An aspartate on a helix of the target, a bacterial addiction module antidote protein of the HigA family, lay within a cradle of backbone hydrogen bonds from one loop of an antibody Fv. All the structures and binding changes described here were computed, and none was measured.

The target sequence was: MSRQNDRLNPVHPGDVLREDFIKPMGLSAYAVAKAIGATPIAISLICRGKRGVSAEMALKLGRLFNVSPELWIGIQADYDLEIARLHCEKRIERDVHPLAGLQTAAA

The starting Fv was: VH: QITLKESGPTLVKPTQTLTLTCTVSGFSLTNSFIHWIRQPPGKALEWLGVIKGRVLKRYNAAFMSRLTITKDNSKNQVVLTMNNMDPVDTATYYCARLPAKLNPEDYWGQGTLVTVSS VL: DIQMTQSPSSLSASVGDRVTITCKASQDVRSAVAWYQQKPGKAPKLLIYDASKRHTGVPDRFSGSGYGTDFTFTISSLQPEDIATYFCQQDINFKPTFGQGTKLEIK

Here is the predicted structure of the unmutated complex.
């Protein structure tokens, strides 16, 4: 898989949770769910990319894995935006126009 | 003893691709966040990106189009690749573990100066 | 991305003086701020993490404070070995950014 294909396949927070936390630590979705007071189904759906990470879940996963909850929220937001770009961006650029005379906000 | 060490070419021509390797020891690379950070001579530190594992990577938006970070746990190595180098990319390049609220330790490599010129 | 605006850019003070350096974040970073000392040709050295906590082995003349967007770093009694450049860093979401630095000299 080339590096270019990574941009065509957005990273879901569940991919991160499964591949970079659960697997390397020898854990299971069941063990994670038990540790944070969630159902195993909720964790399994996240890991399969069928459910996003909510703010409450971000707090729980952040605490469990000793990372900032903002990591999970940021990955979720990046994923949602990239999915929207893939499906809608060209139509939005055609149909919605910048207001005349606006100053460009700082980046 | 925990160490990180940057290695790679010190002179690169404009348009070429830079490849730097961070070799780590004394800790599990598998479960660690490794950052790449650079410092142009006399200027501020500039974060480039971070890798934790196969999937979790984050990049500075200014560099995302030409920057790739990869990890080889069997060699204890993290690799930075930066395409289309320009003289403004001349800097000392560091790999580092950075502190967090519940993990206060930081570790920096000694840095490697990369000069981009004809 | 979150900008860290550090001031002043340079500072000259006498041994024994109280030195204050400030950083302002462009967005709320809560307490996720660190302060570093850097001497020429060396990698940065951590002094303060989580806005106000001294790293192990750091003399108690170094302190930090702040929450949200406004952060302060203080050396209560400047020593000759404190000649260095000092940087703030935020890392709320694993996209750290650095202040531009303050060069501290002893007059």
């Amino acid at each position: 898989m080339s590096r270019q294909n990574d941009r065509l396949n957005p990273v879901h927070p569940g991919d991160v949770l499964r591949e970079d936390f659960i697997k390397p630590m020898g854990l299971s979705a069941y063990a994670v769910a038990k540790a944070i007071g969630a159902t195993p189904i909720a964790i399994s759906l996240i890991c399969r990319g069928k459910r996003g990470v909510s703010a409450e879940m971000a707090l729980k996963l952040g605490r469990l894995f000793n990372v900032s909850p903002e990591l999970w929220i940021g990955i979720q937001a990046d994923y949602d935006l990239e999915i929207a770009r893939l499906h809608c961006e060209k139509r939005i650029e055609r149909d919605v126009h910048p207001l005349a005379g606006l100053q460009t906000a700082a980046a | 003893q925990i160490t990180l060490k940057e290695s790679g070419p010190t002179l690169v021509k404009p348009t070429q691709t830079l490849t730097l390797t961070c070799t780590v020891s004394g800790f599990s690379l598998t479960n660690s966040f490794i950052h790449w950070i650079r410092q142009p001579p006399g200027k501020a530190l500039e974060w480039l990106g971070v890798i934790k594992g196969r999937v979790l990577k984050r990049y500075n938006a200014a560099f995302m189009s030409r920057l790739t970070i990869t990890k080889d746990n069997s060699k204890n190595q993290v690799v930075l690749t930066m395409n289309n180098m320009d003289p403004v990319d001349t800097a000392t390049y560091y790999c580092a573990r950075l502190p967090a609220k519940l993990n206060p330790e930081d570790y920096w490599g000694q840095g490697t100066l990369v000069t981009v010129s004809s | 991305d979150i900008q860290m605006t550090q001031s002043p850019s340079s500072l000259s003070a006498s041994v024994g003086d109280r030195v204050t350096i400030t950083c302002k974040a462009s967005q709320d970073v809560r307490s996720a701020v660190a302060w570093y000392q850097q001497k020429p040709g060396k990698a940065p050295k951590l002094l303060i993490y989580d806005a106000s906590k001294r790293h192990t082995g750091v003399p108690d003349r170094f302190s930090g404070s702040g929450y949200g967007t406004d952060f302060t770093f203080t050396i209560s009694s400047l020593q000759p070995e404190d000649i260095a450049t000092y940087f703030c860093q935020q890392d709320i979401n694993f996209k750290p950014t650095f202040g531009q630095g303050t060069k501290l000299e002893i007059k």

With each chain numbered sequentially, that aspartate was target D20, held by heavy-chain residues 54 to 56 in CDR-H2. CDR-H3 and CDR-L3 met a second stretch of the target, from N66 to L71. Each design was compared with the baseline, the best design up to that point.

The first mutation was heavy-chain N31->R in CDR-H1, where the asparagine grazed target P24 and M25. The predicted affinity trailed that of the baseline, and the mutation was dropped. The arginine found no steady partner, although heavy-chain R58 gained contact with target G74. A long, charged side chain probably suited this nonpolar patch poorly.

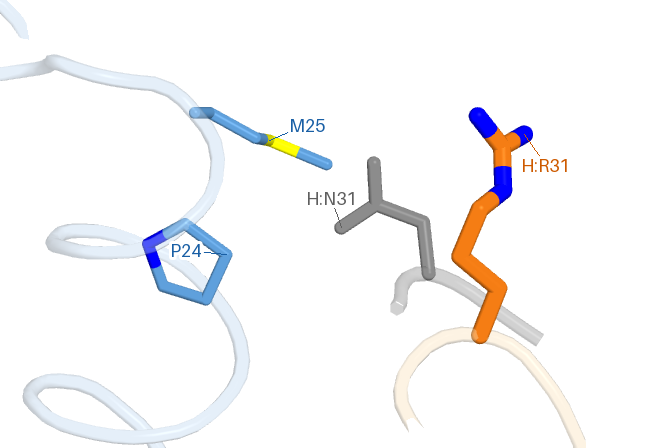
Heavy-chain N31->R is shown with the old side chain in gray, the new one in orange, and target P24 and M25 in blue. These views use one predicted model apiece and draw its polar contacts as dashes; only those that persist from model to model count as bonds in the text.

Heavy-chain V55->I enlarged a CDR-H2 residue that rested against target V11, D15, V16 and E19 and bonded to D20 through its backbone. The Fv was predicted to be neither tighter nor looser, so valine stayed. Isoleucine made the same contacts, suggesting that the extra carbon had room but little to do.

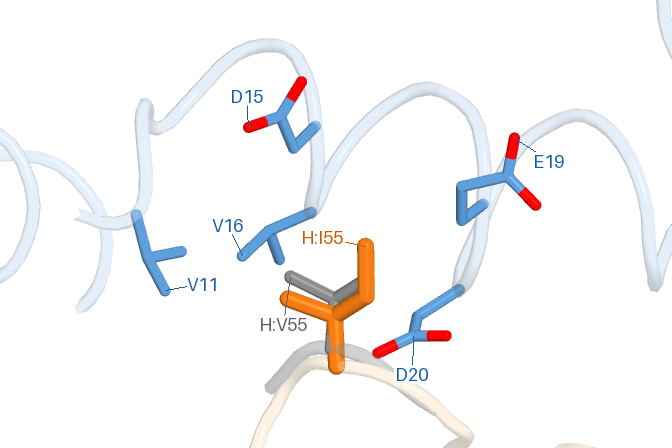
Heavy-chain V55->I is shown among target V11, D15, V16, E19 and D20.

Next door, heavy-chain R54->N replaced an arginine that lay along target E19, formed a salt bridge with it, and made a backbone hydrogen bond to target D20. Against the baseline, this design lost on modelled binding and was set aside. The backbone bond survived and heavy-chain R58 reached target G74, but both interactions with E19 vanished, which probably explained the loss.

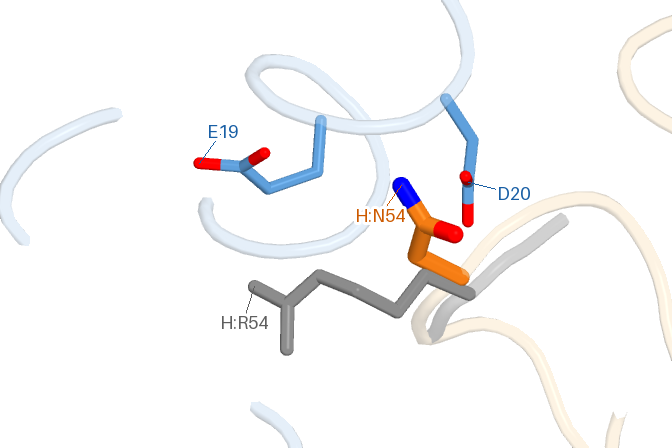
Heavy-chain R54->N is shown with target E19 and D20.

Heavy-chain N31->Y returned to the asparagine at the edge of target P24 and M25. Predicted binding held steady, and the baseline was retained. The tyrosine settled against M25. An aromatic ring plausibly suited methionine better than arginine had, though the contact brought no evident advantage over asparagine.

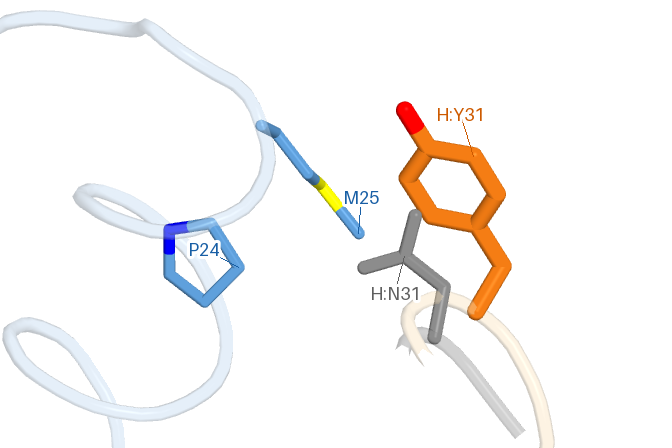
Heavy-chain N31->Y is shown beside target P24 and M25.

In CDR-L1, light-chain R30->K exchanged a residue that only brushed target E70. Computed affinity was maintained, and arginine remained. Lysine made equally faint contact, so the two positive side chains appeared interchangeable near this carboxylate.

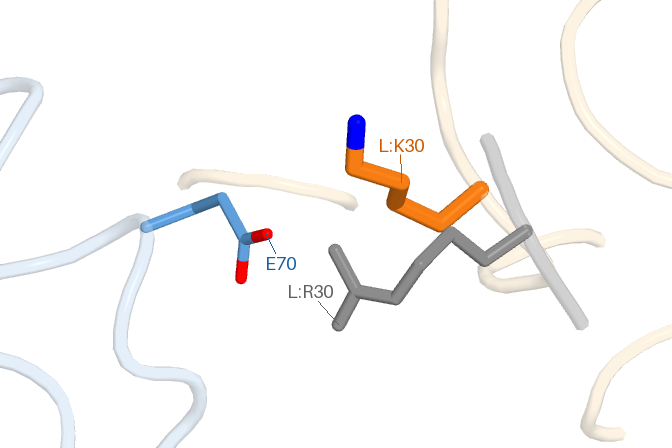
Light-chain R30->K is shown near target E70.

Heavy-chain L102->R altered a CDR-H3 leucine that leaned on target N66. The model expected improved binding, and this design became the baseline. Arginine kept the contact with N66 while coming close to the like charge of target R63. A polar side chain may have suited the asparagine's surroundings better than leucine, although the contacts alone did not explain the gain.

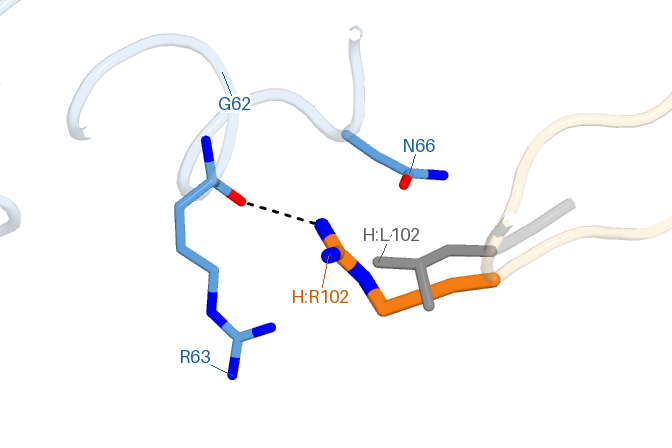
Heavy-chain L102->R is shown with target G62, R63 and N66.

Light-chain A32->Y placed a ring in CDR-L1 where alanine had made no lasting contact. The predicted affinity exceeded that of the baseline, and the mutation was carried forward. Tyrosine lay against target S68, probably occupying space that a methyl group had left empty.

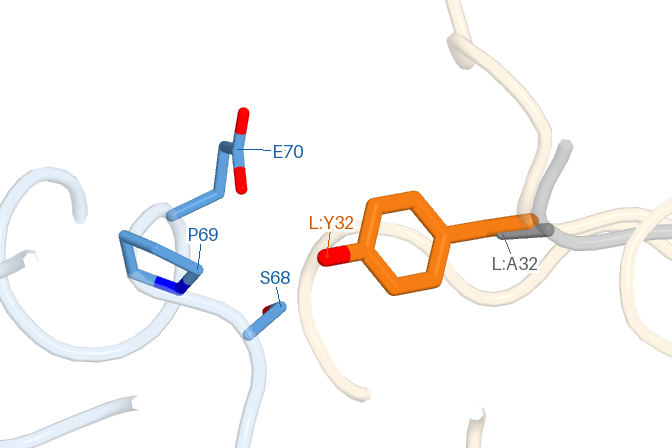
Light-chain A32->Y is shown with target S68, P69 and E70.

Light-chain F94->K replaced a CDR-L3 ring that sat against target V67 and L71. The Fv was predicted to be a tighter binder, and it became the baseline. Lysine retained only the L71 contact, presumably through its hydrocarbon stem, and the heavy-chain contacts changed as well. Heavy-chain N31 met target P24, heavy-chain R58 met target L71, and heavy-chain L56 traded packing against L71 for packing against target D20. Heavy-chain K52 lost its hydrogen bond to the D20 backbone. The benefit may have come from this wider adjustment, since the lysine's own contacts did not account for it.

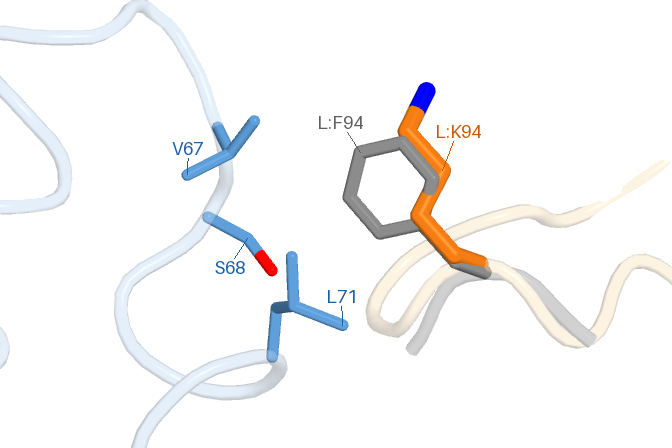
Light-chain F94->K is shown with target V67, S68 and L71.

Heavy-chain V55->D put a carboxylate in place of the valine lodged among target V11, D15, V16 and E19 and bonded through its backbone to D20. Predicted affinity decreased sharply, and the mutation was discarded. The Fv could no longer be placed on the target with confidence, so its new contacts were unknown. A site that accepted valine and isoleucine probably resisted a negative charge so close to three acidic target residues.

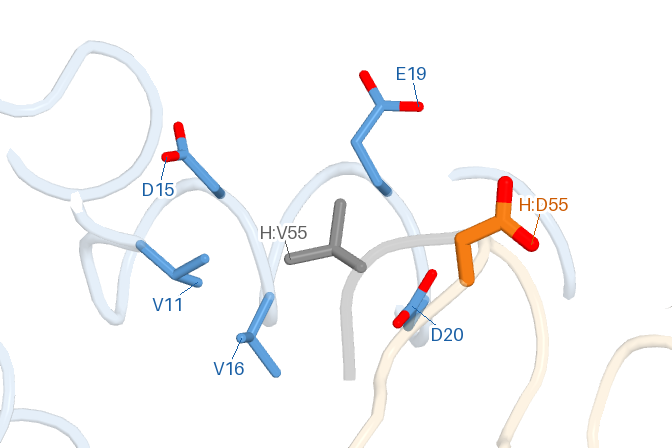
Heavy-chain V55->D is laid onto the earlier design's pose, with target V11, D15, V16, E19 and D20.

Heavy-chain A100->T changed a CDR-H3 alanine in marginal contact with target N66. The model expected unaltered binding, and alanine was kept. Threonine formed a hydrogen bond to N66, but heavy-chain T30 and N31 both parted from target P24. The gain in one loop may have been cancelled by the loss in another.

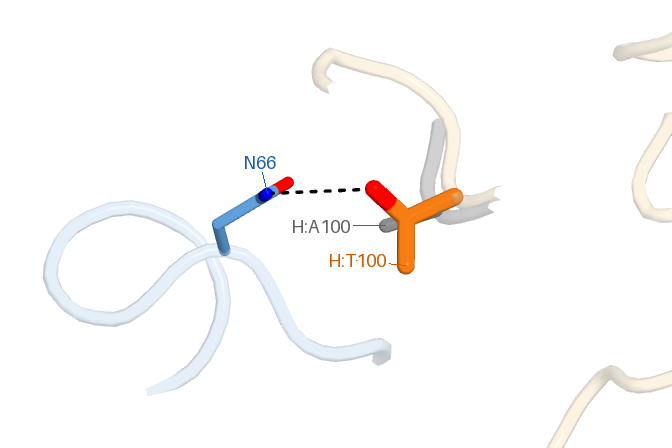
Heavy-chain A100->T is shown beside target N66.

Light-chain Y32->L substituted an aliphatic side chain for the ring resting on target S68. The computed affinity roughly equalled that of the baseline, which kept its tyrosine. Leucine only skimmed S68. The earlier advantage over alanine therefore seemed to reflect added bulk more than aromaticity or close contact with that serine.

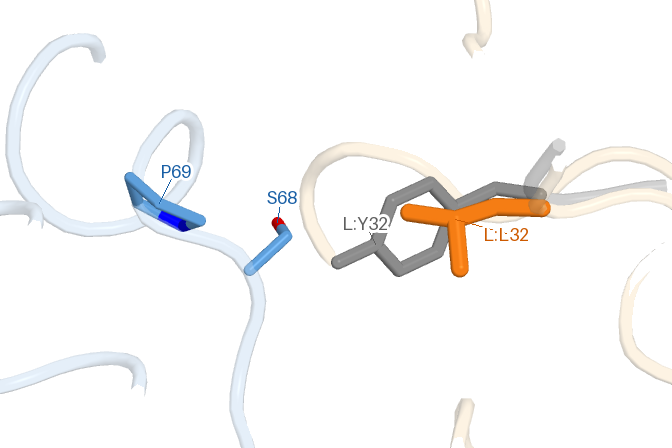
Light-chain Y32->L is shown with target S68 and P69.

Heavy-chain R102->Q removed the charge near target R63, replacing an arginine that by then both touched target N66 and hydrogen-bonded to it. The modelled Fv bound neither more tightly nor more loosely, and arginine stayed. Glutamine lay against N66 with a backbone hydrogen bond, while heavy-chain N31 lost contact with target P24. Polarity, which arginine and glutamine shared and leucine lacked, appeared to matter more than charge.

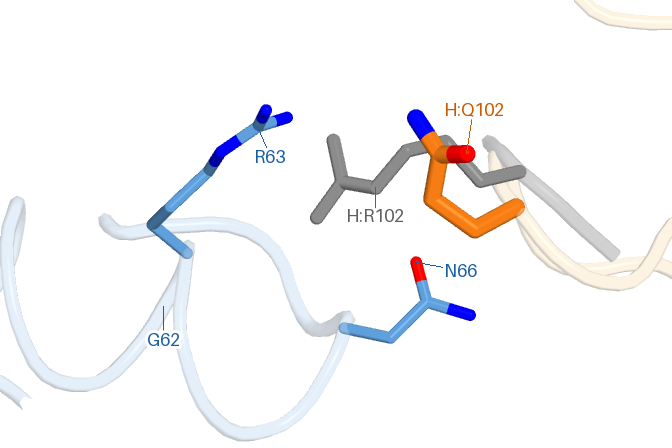
Heavy-chain R102->Q is shown with target G62, R63 and N66.

Heavy-chain K52->F replaced a CDR-H2 lysine lying against target D20 and F21. This design tied with the baseline on predicted binding and was not adopted. The ring touched the same pair, suggesting that it could stand in for the lysine's nonpolar stem. Elsewhere, heavy-chain L56 shifted its packing from target D20 to L71, and heavy-chain T30 and N31 left target P24.

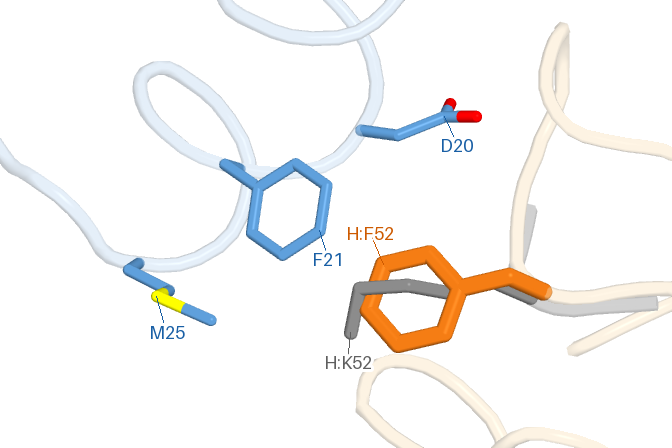
Heavy-chain K52->F is shown with target D20, F21 and M25.

Heavy-chain G53->W introduced a large side chain where a CDR-H2 glycine had scarcely touched target D20. Predicted binding deteriorated greatly, and glycine was retained. Tryptophan contacted target V11, V16, D20 and I75, but with the Fv in a different pose. The original arrangement probably had no room for the indole, or depended on a backbone shape that glycine readily adopted.

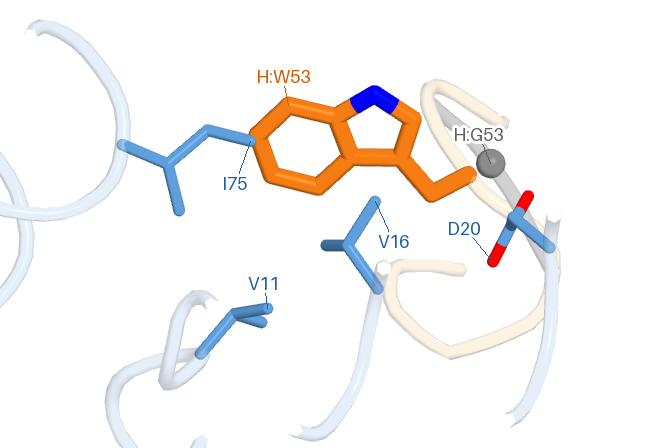
Heavy-chain G53->W is shown with target V11, V16, D20 and I75, with the old binder laid onto the new pose.

Heavy-chain K101->N shortened and neutralized a CDR-H3 residue that had only glancing contact with target N66. Computed affinity fell far below the baseline, and the mutation was rejected. The pose shifted, the asparagine met target R85, and contacts were lost between heavy-chain T30 and N31 and target P24, and between heavy-chain K52 and target D20. Lysine may have supported the loop's shape or the Fv's orientation, but its direct contacts did not explain so large an effect.

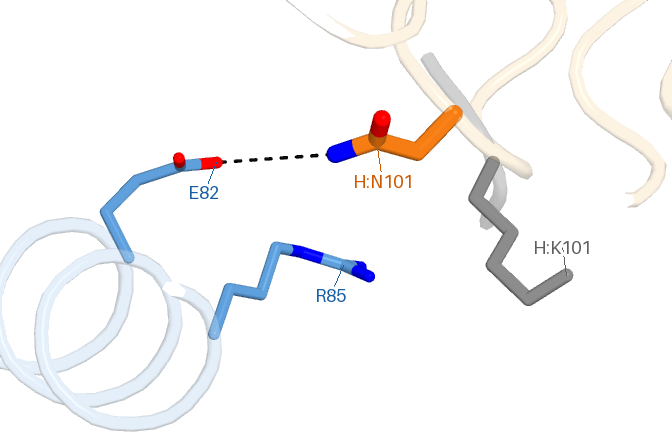
Heavy-chain K101->N is shown with target E82 and R85, with the old binder laid onto the new pose.

The best design overall combined heavy-chain L102->R with light-chain A32->Y/F94->K. It was predicted to bind far better than the starting Fv, through a confidently modelled interface.

Its sequence was: VH: QITLKESGPTLVKPTQTLTLTCTVSGFSLTNSFIHWIRQPPGKALEWLGVIKGRVLKRYNAAFMSRLTITKDNSKNQVVLTMNNMDPVDTATYYCARLPAKRNPEDYWGQGTLVTVSS VL: DIQMTQSPSSLSASVGDRVTITCKASQDVRSYVAWYQQKPGKAPKLLIYDASKRHTGVPDRFSGSGYGTDFTFTISSLQPEDIATYFCQQDINKKPTFGQGTKLEIK

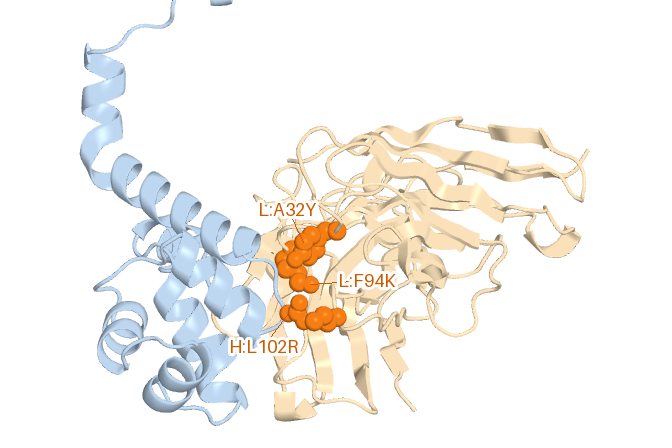
The whole final complex is shown with the target in pale blue, the binder in pale orange, and the side chains that differ from the start as orange spheres.

The predictions favored a binder anchored by CDR-H2, with the backbone of heavy-chain residues 54 to 56 holding target D20. Within that loop, they favored glycine at 53, arginine at 54 to pair with target E19, and a branched nonpolar residue at 55, while position 52 accepted either lysine or phenylalanine. Heavy-chain L56 added nonpolar packing and heavy-chain R58 a salt bridge to target D78, though neither was varied. Along target N66 to L71, the preferences were a long polar side chain at heavy-chain 102, a bulky one such as tyrosine or leucine at light-chain 32, and lysine over phenylalanine at light-chain 94.

The largest predicted penalties came from an acid at heavy-chain 55, tryptophan at heavy-chain 53 and asparagine in place of heavy-chain K101. Smaller ones followed arginine at heavy-chain 31 and asparagine at heavy-chain 54. Faint contact was a poor guide to which residues could be spared, since the predictions favored keeping heavy-chain G53 and K101 even though both hardly met the target.